# Tuning a minibinder against a BPSL0067 family protein

The surface this binder covers, on a BPSL0067 family protein from Nannocystis, is mostly loops, mixing positive side chains, tyrosines and exposed backbone. All structures and binding outcomes here are computed, not measured.

Target: MPFVCTNYLNHVGKQKKDNGSCVRLVQLACAGVPNTSLWRPGKQVKGNDIAPGTVIATFNAEGRYPNLRRGNHAAFYHSQDRHTLTVVDQYVGARSIRKSNYKFDNPGGSLTANADTYYVVETEASLRSGS

Starting binder, 94 residues in four helices: QSEAEISKLFGPDSEATDFFEQKLKDAGLSPEEIAFHTKKFEEAYDALLYEIAADPGLSNEEKIALLDKKSEELEKRMLAEAKRMKAEGRPPNQ

In silico complex, binder last:
Amino acid sequence: MPFVCTNYLNHVGKQKKDNGSCVRLVQLACAGVPNTSLWRPGKQVKGNDIAPGTVIATFNAEGRYPNLRRGNHAAFYHSQDRHTLTVVDQYVGARSIRKSNYKFDNPGGSLTANADTYYVVETEASLRSGS
Amino acid sequence: QSEAEISKLFGPDSEATDFFEQKLKDAGLSPEEIAFHTKKFEEAYDALLYEIAADPGLSNEEKIALLDKKSEELEKRMLAEAKRMKAEGRPPNQ
């Protein structure tokens, strides 16, 4: 079962939470989101029906979210169209919690700038019990 | 430079703050010390992002490479400072 927090829009425009990192937003604003070491990729976001407020993230080739200086991102899913993923997130360069847009089919630059790379966050336990 | 332009150029990566915070925890800093130094790091990293993004003399590839180099240097310098302040017994706001 994915992590879904329907109140995610209430944070838009507000001061960034805790240390301002993307992971802290989803952990503090959504009950039960565990340590990133337990995160596993669920359904790919691109082209799929995802409930608004679902926690999504990038994953490496091994299906993990490692503790790195750069190269990872986590957010609340809002919506998508053919070209653009819209999320609610925070990150260092942002002034507040915000709606952000990331383009699909964007292979240049960092992993996190390509919306193709986002998956629903699950755990081994949540994947075994069904999505 | 807008927030959207920063995320387009560098990605919405903010893991450096979490990575730095963990280094402070591993060094045995108190929660108050950790909060202070992590906030200072976030502010410095934010300033670095905007400074590099605004440099007209750099290509996008050069900006990304420079950010990688400078952010690691910033992390190491600020971690060393935090450890030194703790060892000297100074309050976090000094």

Mutations are always in the binder. Each variant is compared with the baseline, the best design so far.

## 1. E15N

Is E15N worth keeping? Yes, predicted binding improves. Early in helix 2, asparagine retains glutamate's hydrogen bond to target Y65 and contact with target N72, and now rests against target R69. The shorter side chain may fit this loop better. It joins the baseline.

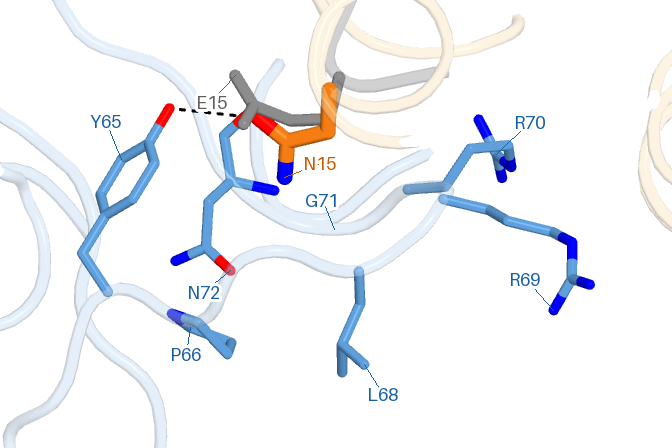
E15N near target Y65, R69 and N72, with the old side chain gray, the new one orange and target residues blue. Only one of the repeated predictions is pictured each time, with dashes for its possible hydrogen bonds; the text goes by what most predictions agree on, which may be fewer bonds.

## 2. T17N

Is T17N predicted to strengthen or weaken binding? To weaken it greatly. This helix 2 position trades side-on contact with target N19 for a hydrogen bond to its backbone, and reaches target V92. Meanwhile, binder E3 and S7 lose contacts with target Y91, so the cost may lie elsewhere.

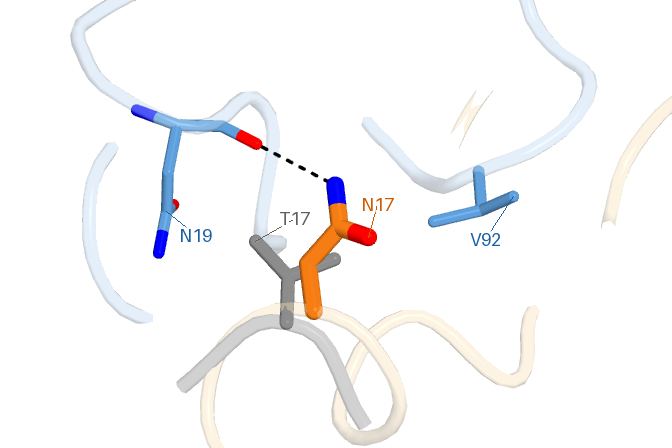
T17N with target N19 and V92.

## 3. A4L

Is A4L likely to gain or lose affinity? Probably neither. Alanine in helix 1 only grazes target Y91 and R98, and leucine finds no lasting partner.

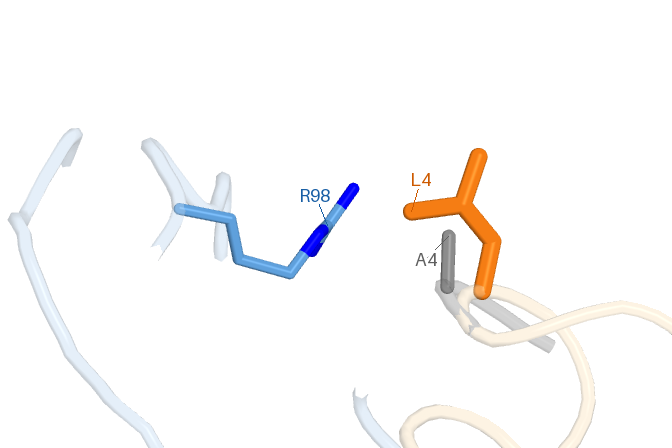
A4L with target R98.

## 4. T17N/I34R/S71L

Does T17N/I34R/S71L compromise predicted binding? No, it strengthens it. N17 again bonds to the backbone of target N19, while position 34 in helix 3 stays off the interface. In helix 4, leucine reaches target R70, which serine did not, plausibly covering the arginine's nonpolar stem. Since T17N alone lost, its companions apparently matter, though neither is isolated. All three enter the baseline.

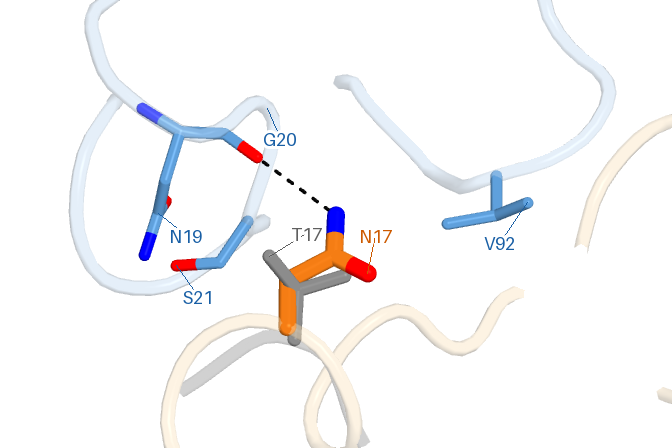
T17N with target N19, G20, S21 and V92.

## 5. D68N

Is D68N predicted to be better, worse or a tie? Worse. A salt bridge from helix 4 to target R70 becomes a hydrogen bond. The side chains are similar in size, suggesting that the negative charge matters.

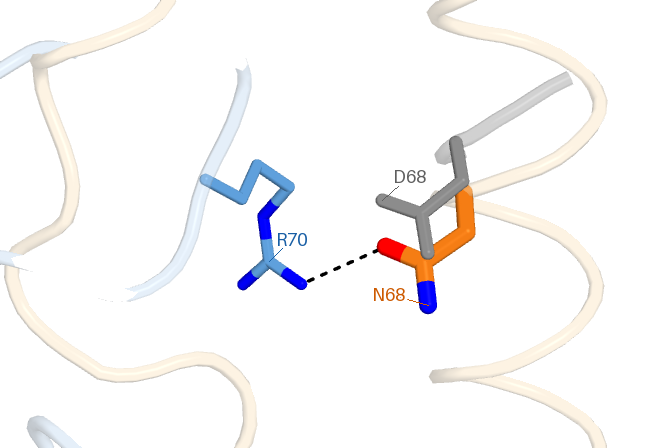
D68N with target R70.

## 6. D18T

Would D18T be worth adopting? No, predicted binding declines. Threonine preserves this helix 2 position's hydrogen bonds to target N19 and S21, so local contacts do not explain the result. Losing a negative charge near target R24 might contribute.

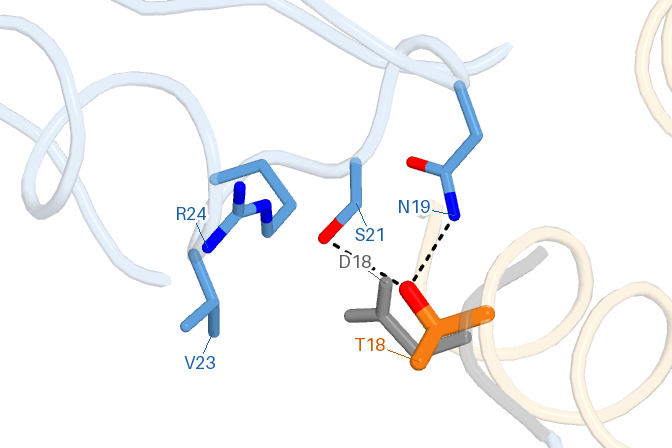
D18T with target N19, S21 and R24.

## 7. Y45R/D46S/L67R

Does Y45R/D46S/L67R strengthen or weaken modelled binding? It weakens it sharply. In helix 3, arginine loses most of tyrosine's contact with target V92, and serine drops aspartate's bond to the backbone of target G93. In helix 4, R67 replaces leucine's packing against target R70 with a likely repulsive charge. Any of these could contribute.

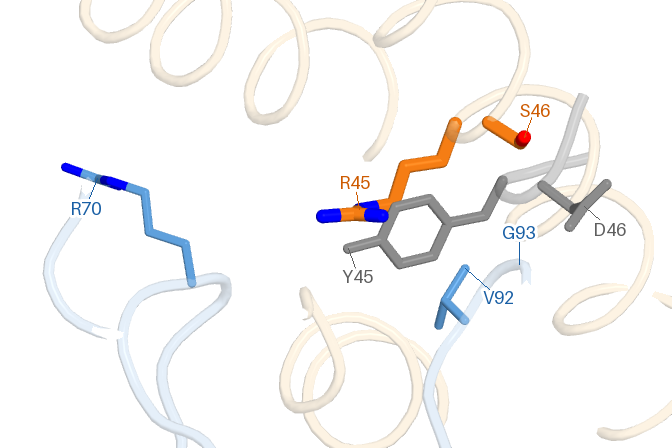
D46S and Y45R with target R70, V92 and G93.

## 8. F10W/E21Y/E42R

Should F10W/E21Y/E42R gain or lose affinity? A large loss is predicted. Position 10 in helix 1 loses its backbone bond to target R70, and Y21 lacks glutamate's bond to target N19. R42 in helix 3 reaches target D18 and N19 but forfeits a salt bridge to target K16. The new contacts apparently cannot compensate.

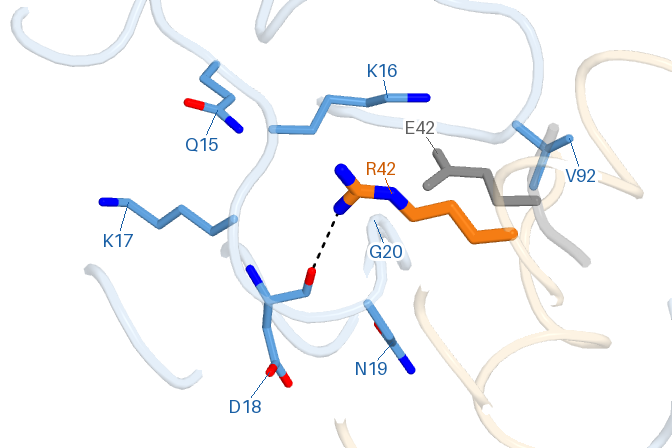
E42R with target K16, D18 and N19.

## 9. Y50K/E72L/E75K

Is predicted binding compromised by Y50K/E72L/E75K? Yes, severely. Position 50 in helix 3 leaves target G93, and positions 72 and 75 in helix 4 leave target R69, breaking E75's salt bridge. The binder shifts, perhaps because its added positive charge suits this basic surface poorly.

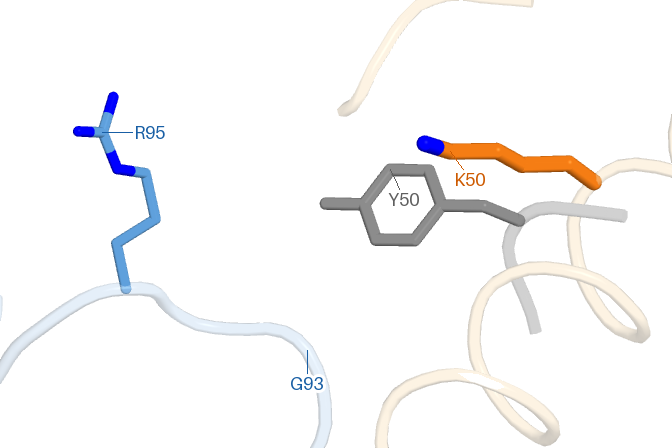
Y50K with target G93 and R95.

## 10. F19I/L49K/I64L

Better, worse or a tie for F19I/L49K/I64L? Better, by prediction. Isoleucine in helix 2 keeps phenylalanine's contacts with target N67, L68 and R69, while K49 in helix 3 largely releases target V92. Leucine in helix 4 settles against target G109 and S110, which isoleucine only brushed. Binder K8 and L9 gain backbone bonds to target N106 and S110. A closer fit along this loop may explain the gain, but no mutation is isolated. All three join the baseline.

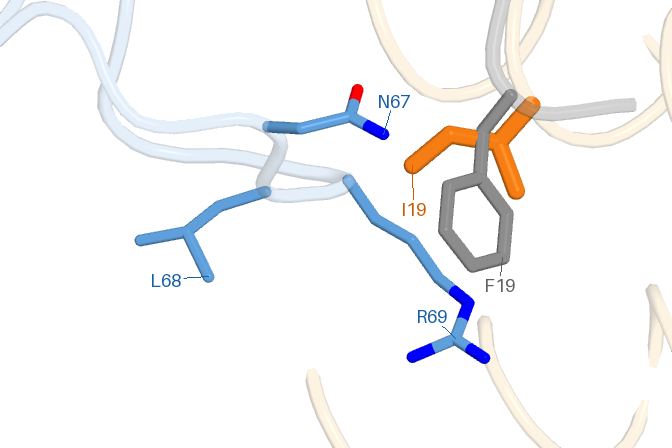
F19I with target N67, L68 and R69.

## 11. P12V

Would P12V be worth keeping? No, predicted binding falls steeply. Proline, in the loop after helix 1, nestles among target H73, Y91, Y102 and T112, and its backbone bonds to T112. With valine the binder sits differently, and this position meets target N67 instead. Proline's ring probably both fits the aromatic pocket and shapes the loop.

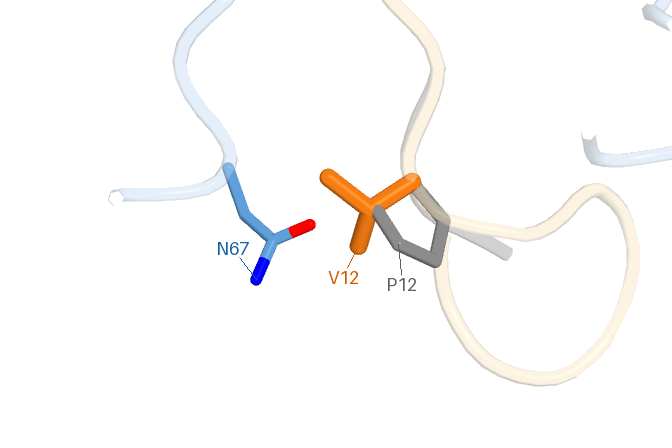
P12V near target N67, with the old binder laid onto the new pose.

## 12. K8W/D18S/E75Y

Is K8W/D18S/E75Y expected to strengthen or weaken binding? To weaken it substantially. W8 in helix 1 adds contact with target K103, but S18 loses the bond to target S21, and Y75 lies against target R69 without glutamate's salt bridge. Removing the acids may outweigh the extra packing.

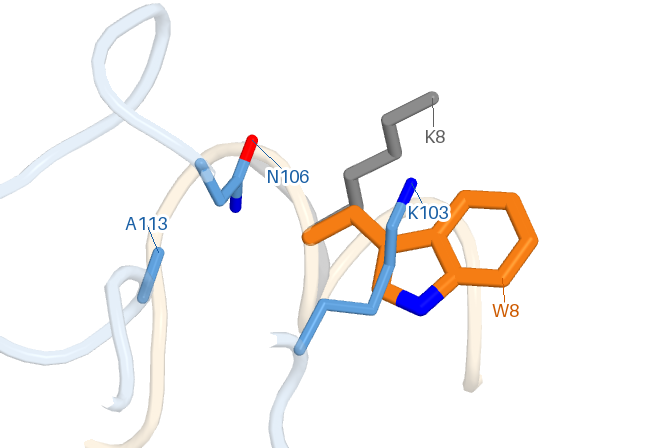
K8W with target K103, N106 and A113.

## 13. P12S

Is P12S likely to gain or lose affinity? Likely to lose a great deal. The binder again repositions, leaving serine out of proline's pocket and skimming target N67, L68 and R69. Polar and nonpolar replacements both lose, pointing to the ring itself.

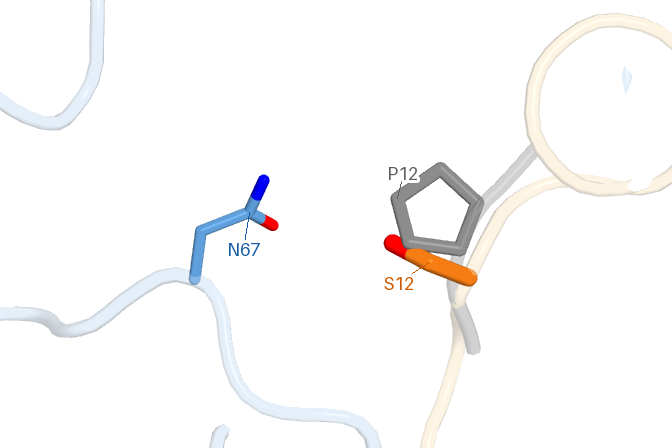
P12S near target N67, with the old binder laid onto the new pose.

## 14. M85A

Does M85A compromise binding? No, predicted binding is essentially intact. Neither side chain at this helix 4 position holds any contact with the target.

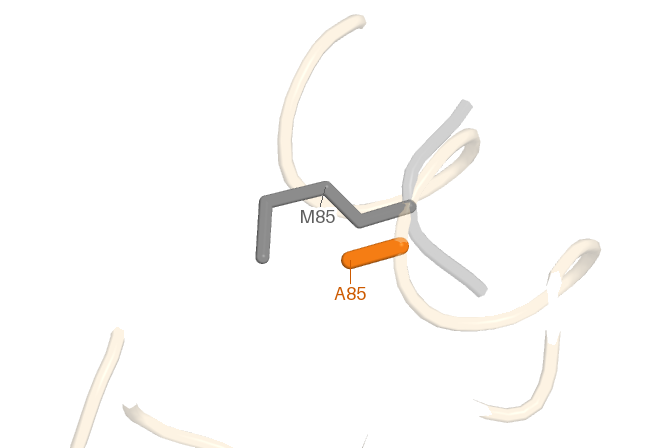
M85A, with no target residue close enough to draw.

## 15. A16S/N17V/L67Y

Is A16S/N17V/L67Y modelled as better, worse or a tie? Worse. In helix 2, serine still bonds to the backbone of target R69 but loses alanine's packing and backbone-to-backbone pairing. V17 touches target N19 without asparagine's hydrogen bond, and Y67, like leucine, contacts target R70. A looser hold on R69 is one possible cause.

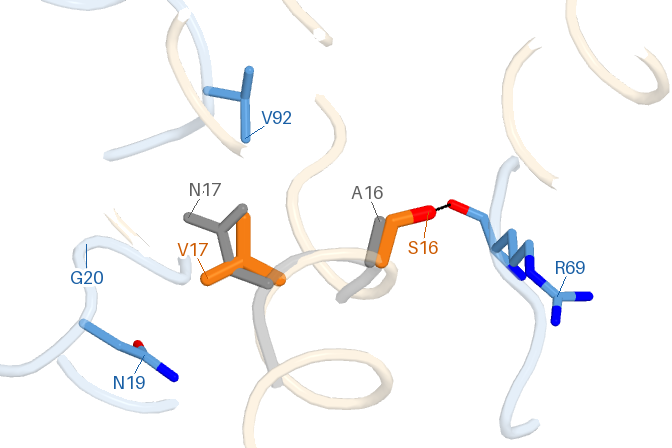
N17V and A16S with target N19, R69 and V92.

## 16. E3Q/Y45F/L71K

Is E3Q/Y45F/L71K worth adopting? No, predicted binding drops sharply. Q3 in helix 1 swaps a salt bridge to target R98 for a hydrogen bond to target Y91. F45 and K71 both lose target R70, although lysine bonds to the backbone of target R69. Uncovering R70 while adding positive charge beside it is plausibly costly.

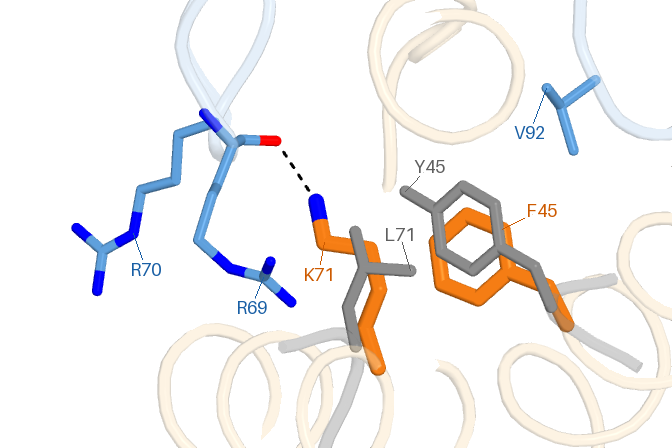
L71K and Y45F with target R69, R70 and V92.

## 17. S7T/N17I/L64I

Is S7T/N17I/L64I predicted to strengthen or weaken binding? Neither; it stays about level. T7 in helix 1 gains contact with target Y102. I17 gives up its hydrogen bond but lies against target N19 and V92, while I64 keeps target G109 and loses S110. Gains and losses may cancel, and the baseline stands.

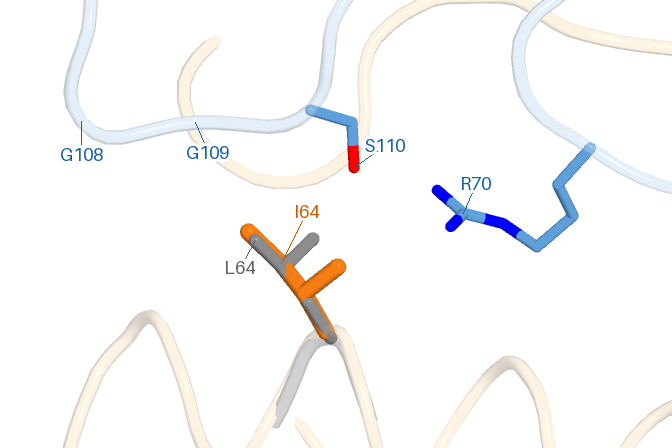
L64I with target R70, G109 and S110.

## 18. L64M/D68Y/E75S

Will L64M/D68Y/E75S likely gain or lose affinity? A heavy loss is likely. Methionine keeps leucine's contacts with target G109 and S110. Y68 still touches target R70 and S75 grazes target R69, but both salt bridges disappear. As with D68N, lost charge is a plausible cause.

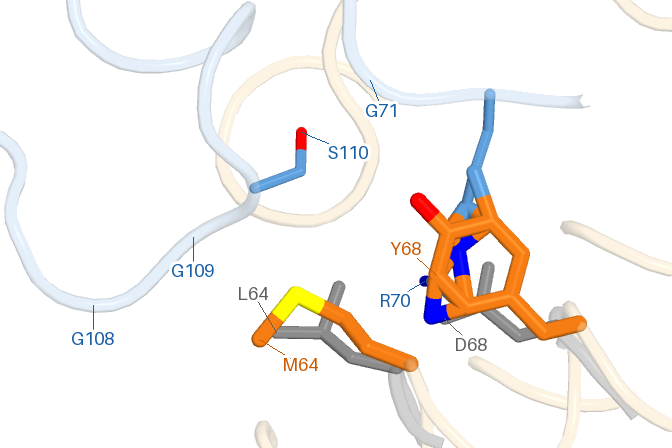
L64M and D68Y with target R70, G109 and S110.

## 19. E3Q/G11M/L64Y

Does E3Q/G11M/L64Y compromise predicted binding? Yes, badly. Q3 loses the salt bridge to target R98, loop residue M11 makes no more contact than glycine, and Y64 loses target S110. The backbone bonds from binder K8, L9 and F10 to target N106 and S110 vanish, suggesting that the added bulk disturbs this close fit.

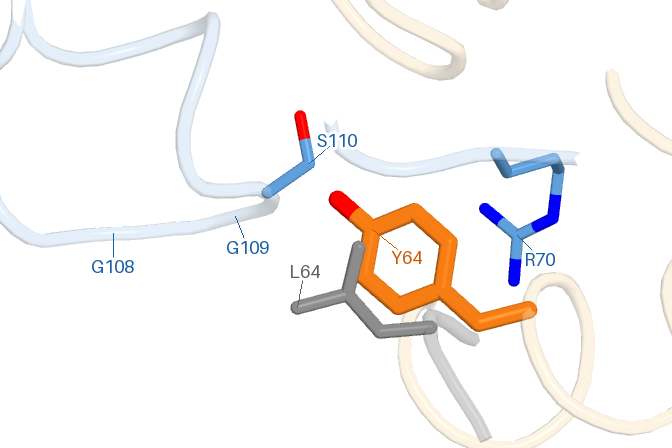
L64Y with target R70, G109 and S110.

## The final design

The best design comes from variant 10 and carries E15N/T17N/F19I/I34R/L49K/I64L/S71L. It is predicted to bind far better than the start, with a confidently modelled interface.

Final binder: QSEAEISKLFGPDSNANDIFEQKLKDAGLSPEERAFHTKKFEEAYDALKYEIAADPGLSNEEKLALLDKKLEELEKRMLAEAKRMKAEGRPPNQ

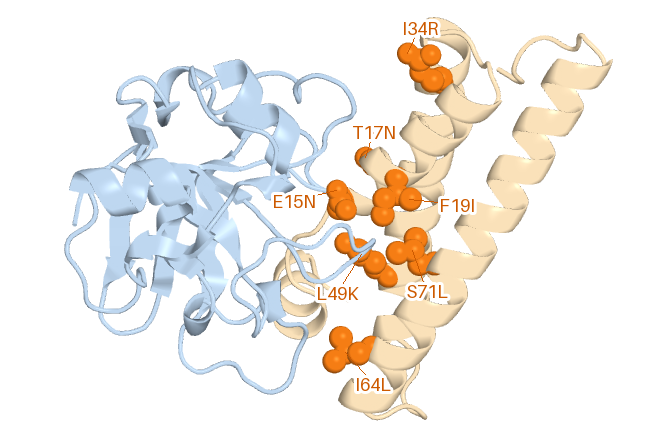
The final complex, with the target pale blue, the binder pale orange and side chains that differ from the start as orange spheres.

## What this target wants

The predictions favor proline at binder position 12, among target H73, Y91, Y102 and T112. In helix 2, they favor asparagine at 15 and aspartate at 18 for hydrogen bonding to the target's loops. Position 17 depends on context.

Target R69 and R70 appear to want both opposite charge and nonpolar cover. Single mutation supports the acid at binder 68, while evidence for E75, L67, L71 and Y45 comes from combinations. Combinations also favor keeping E3 and E42 opposite target R98 and K16, and an aliphatic residue at 64 beside target G109 and S110.

Changes at peripheral positions 4 and 85 make little predicted difference. The predictions argue against replacing P12, stripping interface acids, placing positive charge beside the target's arginines, or crowding the loop around target S110.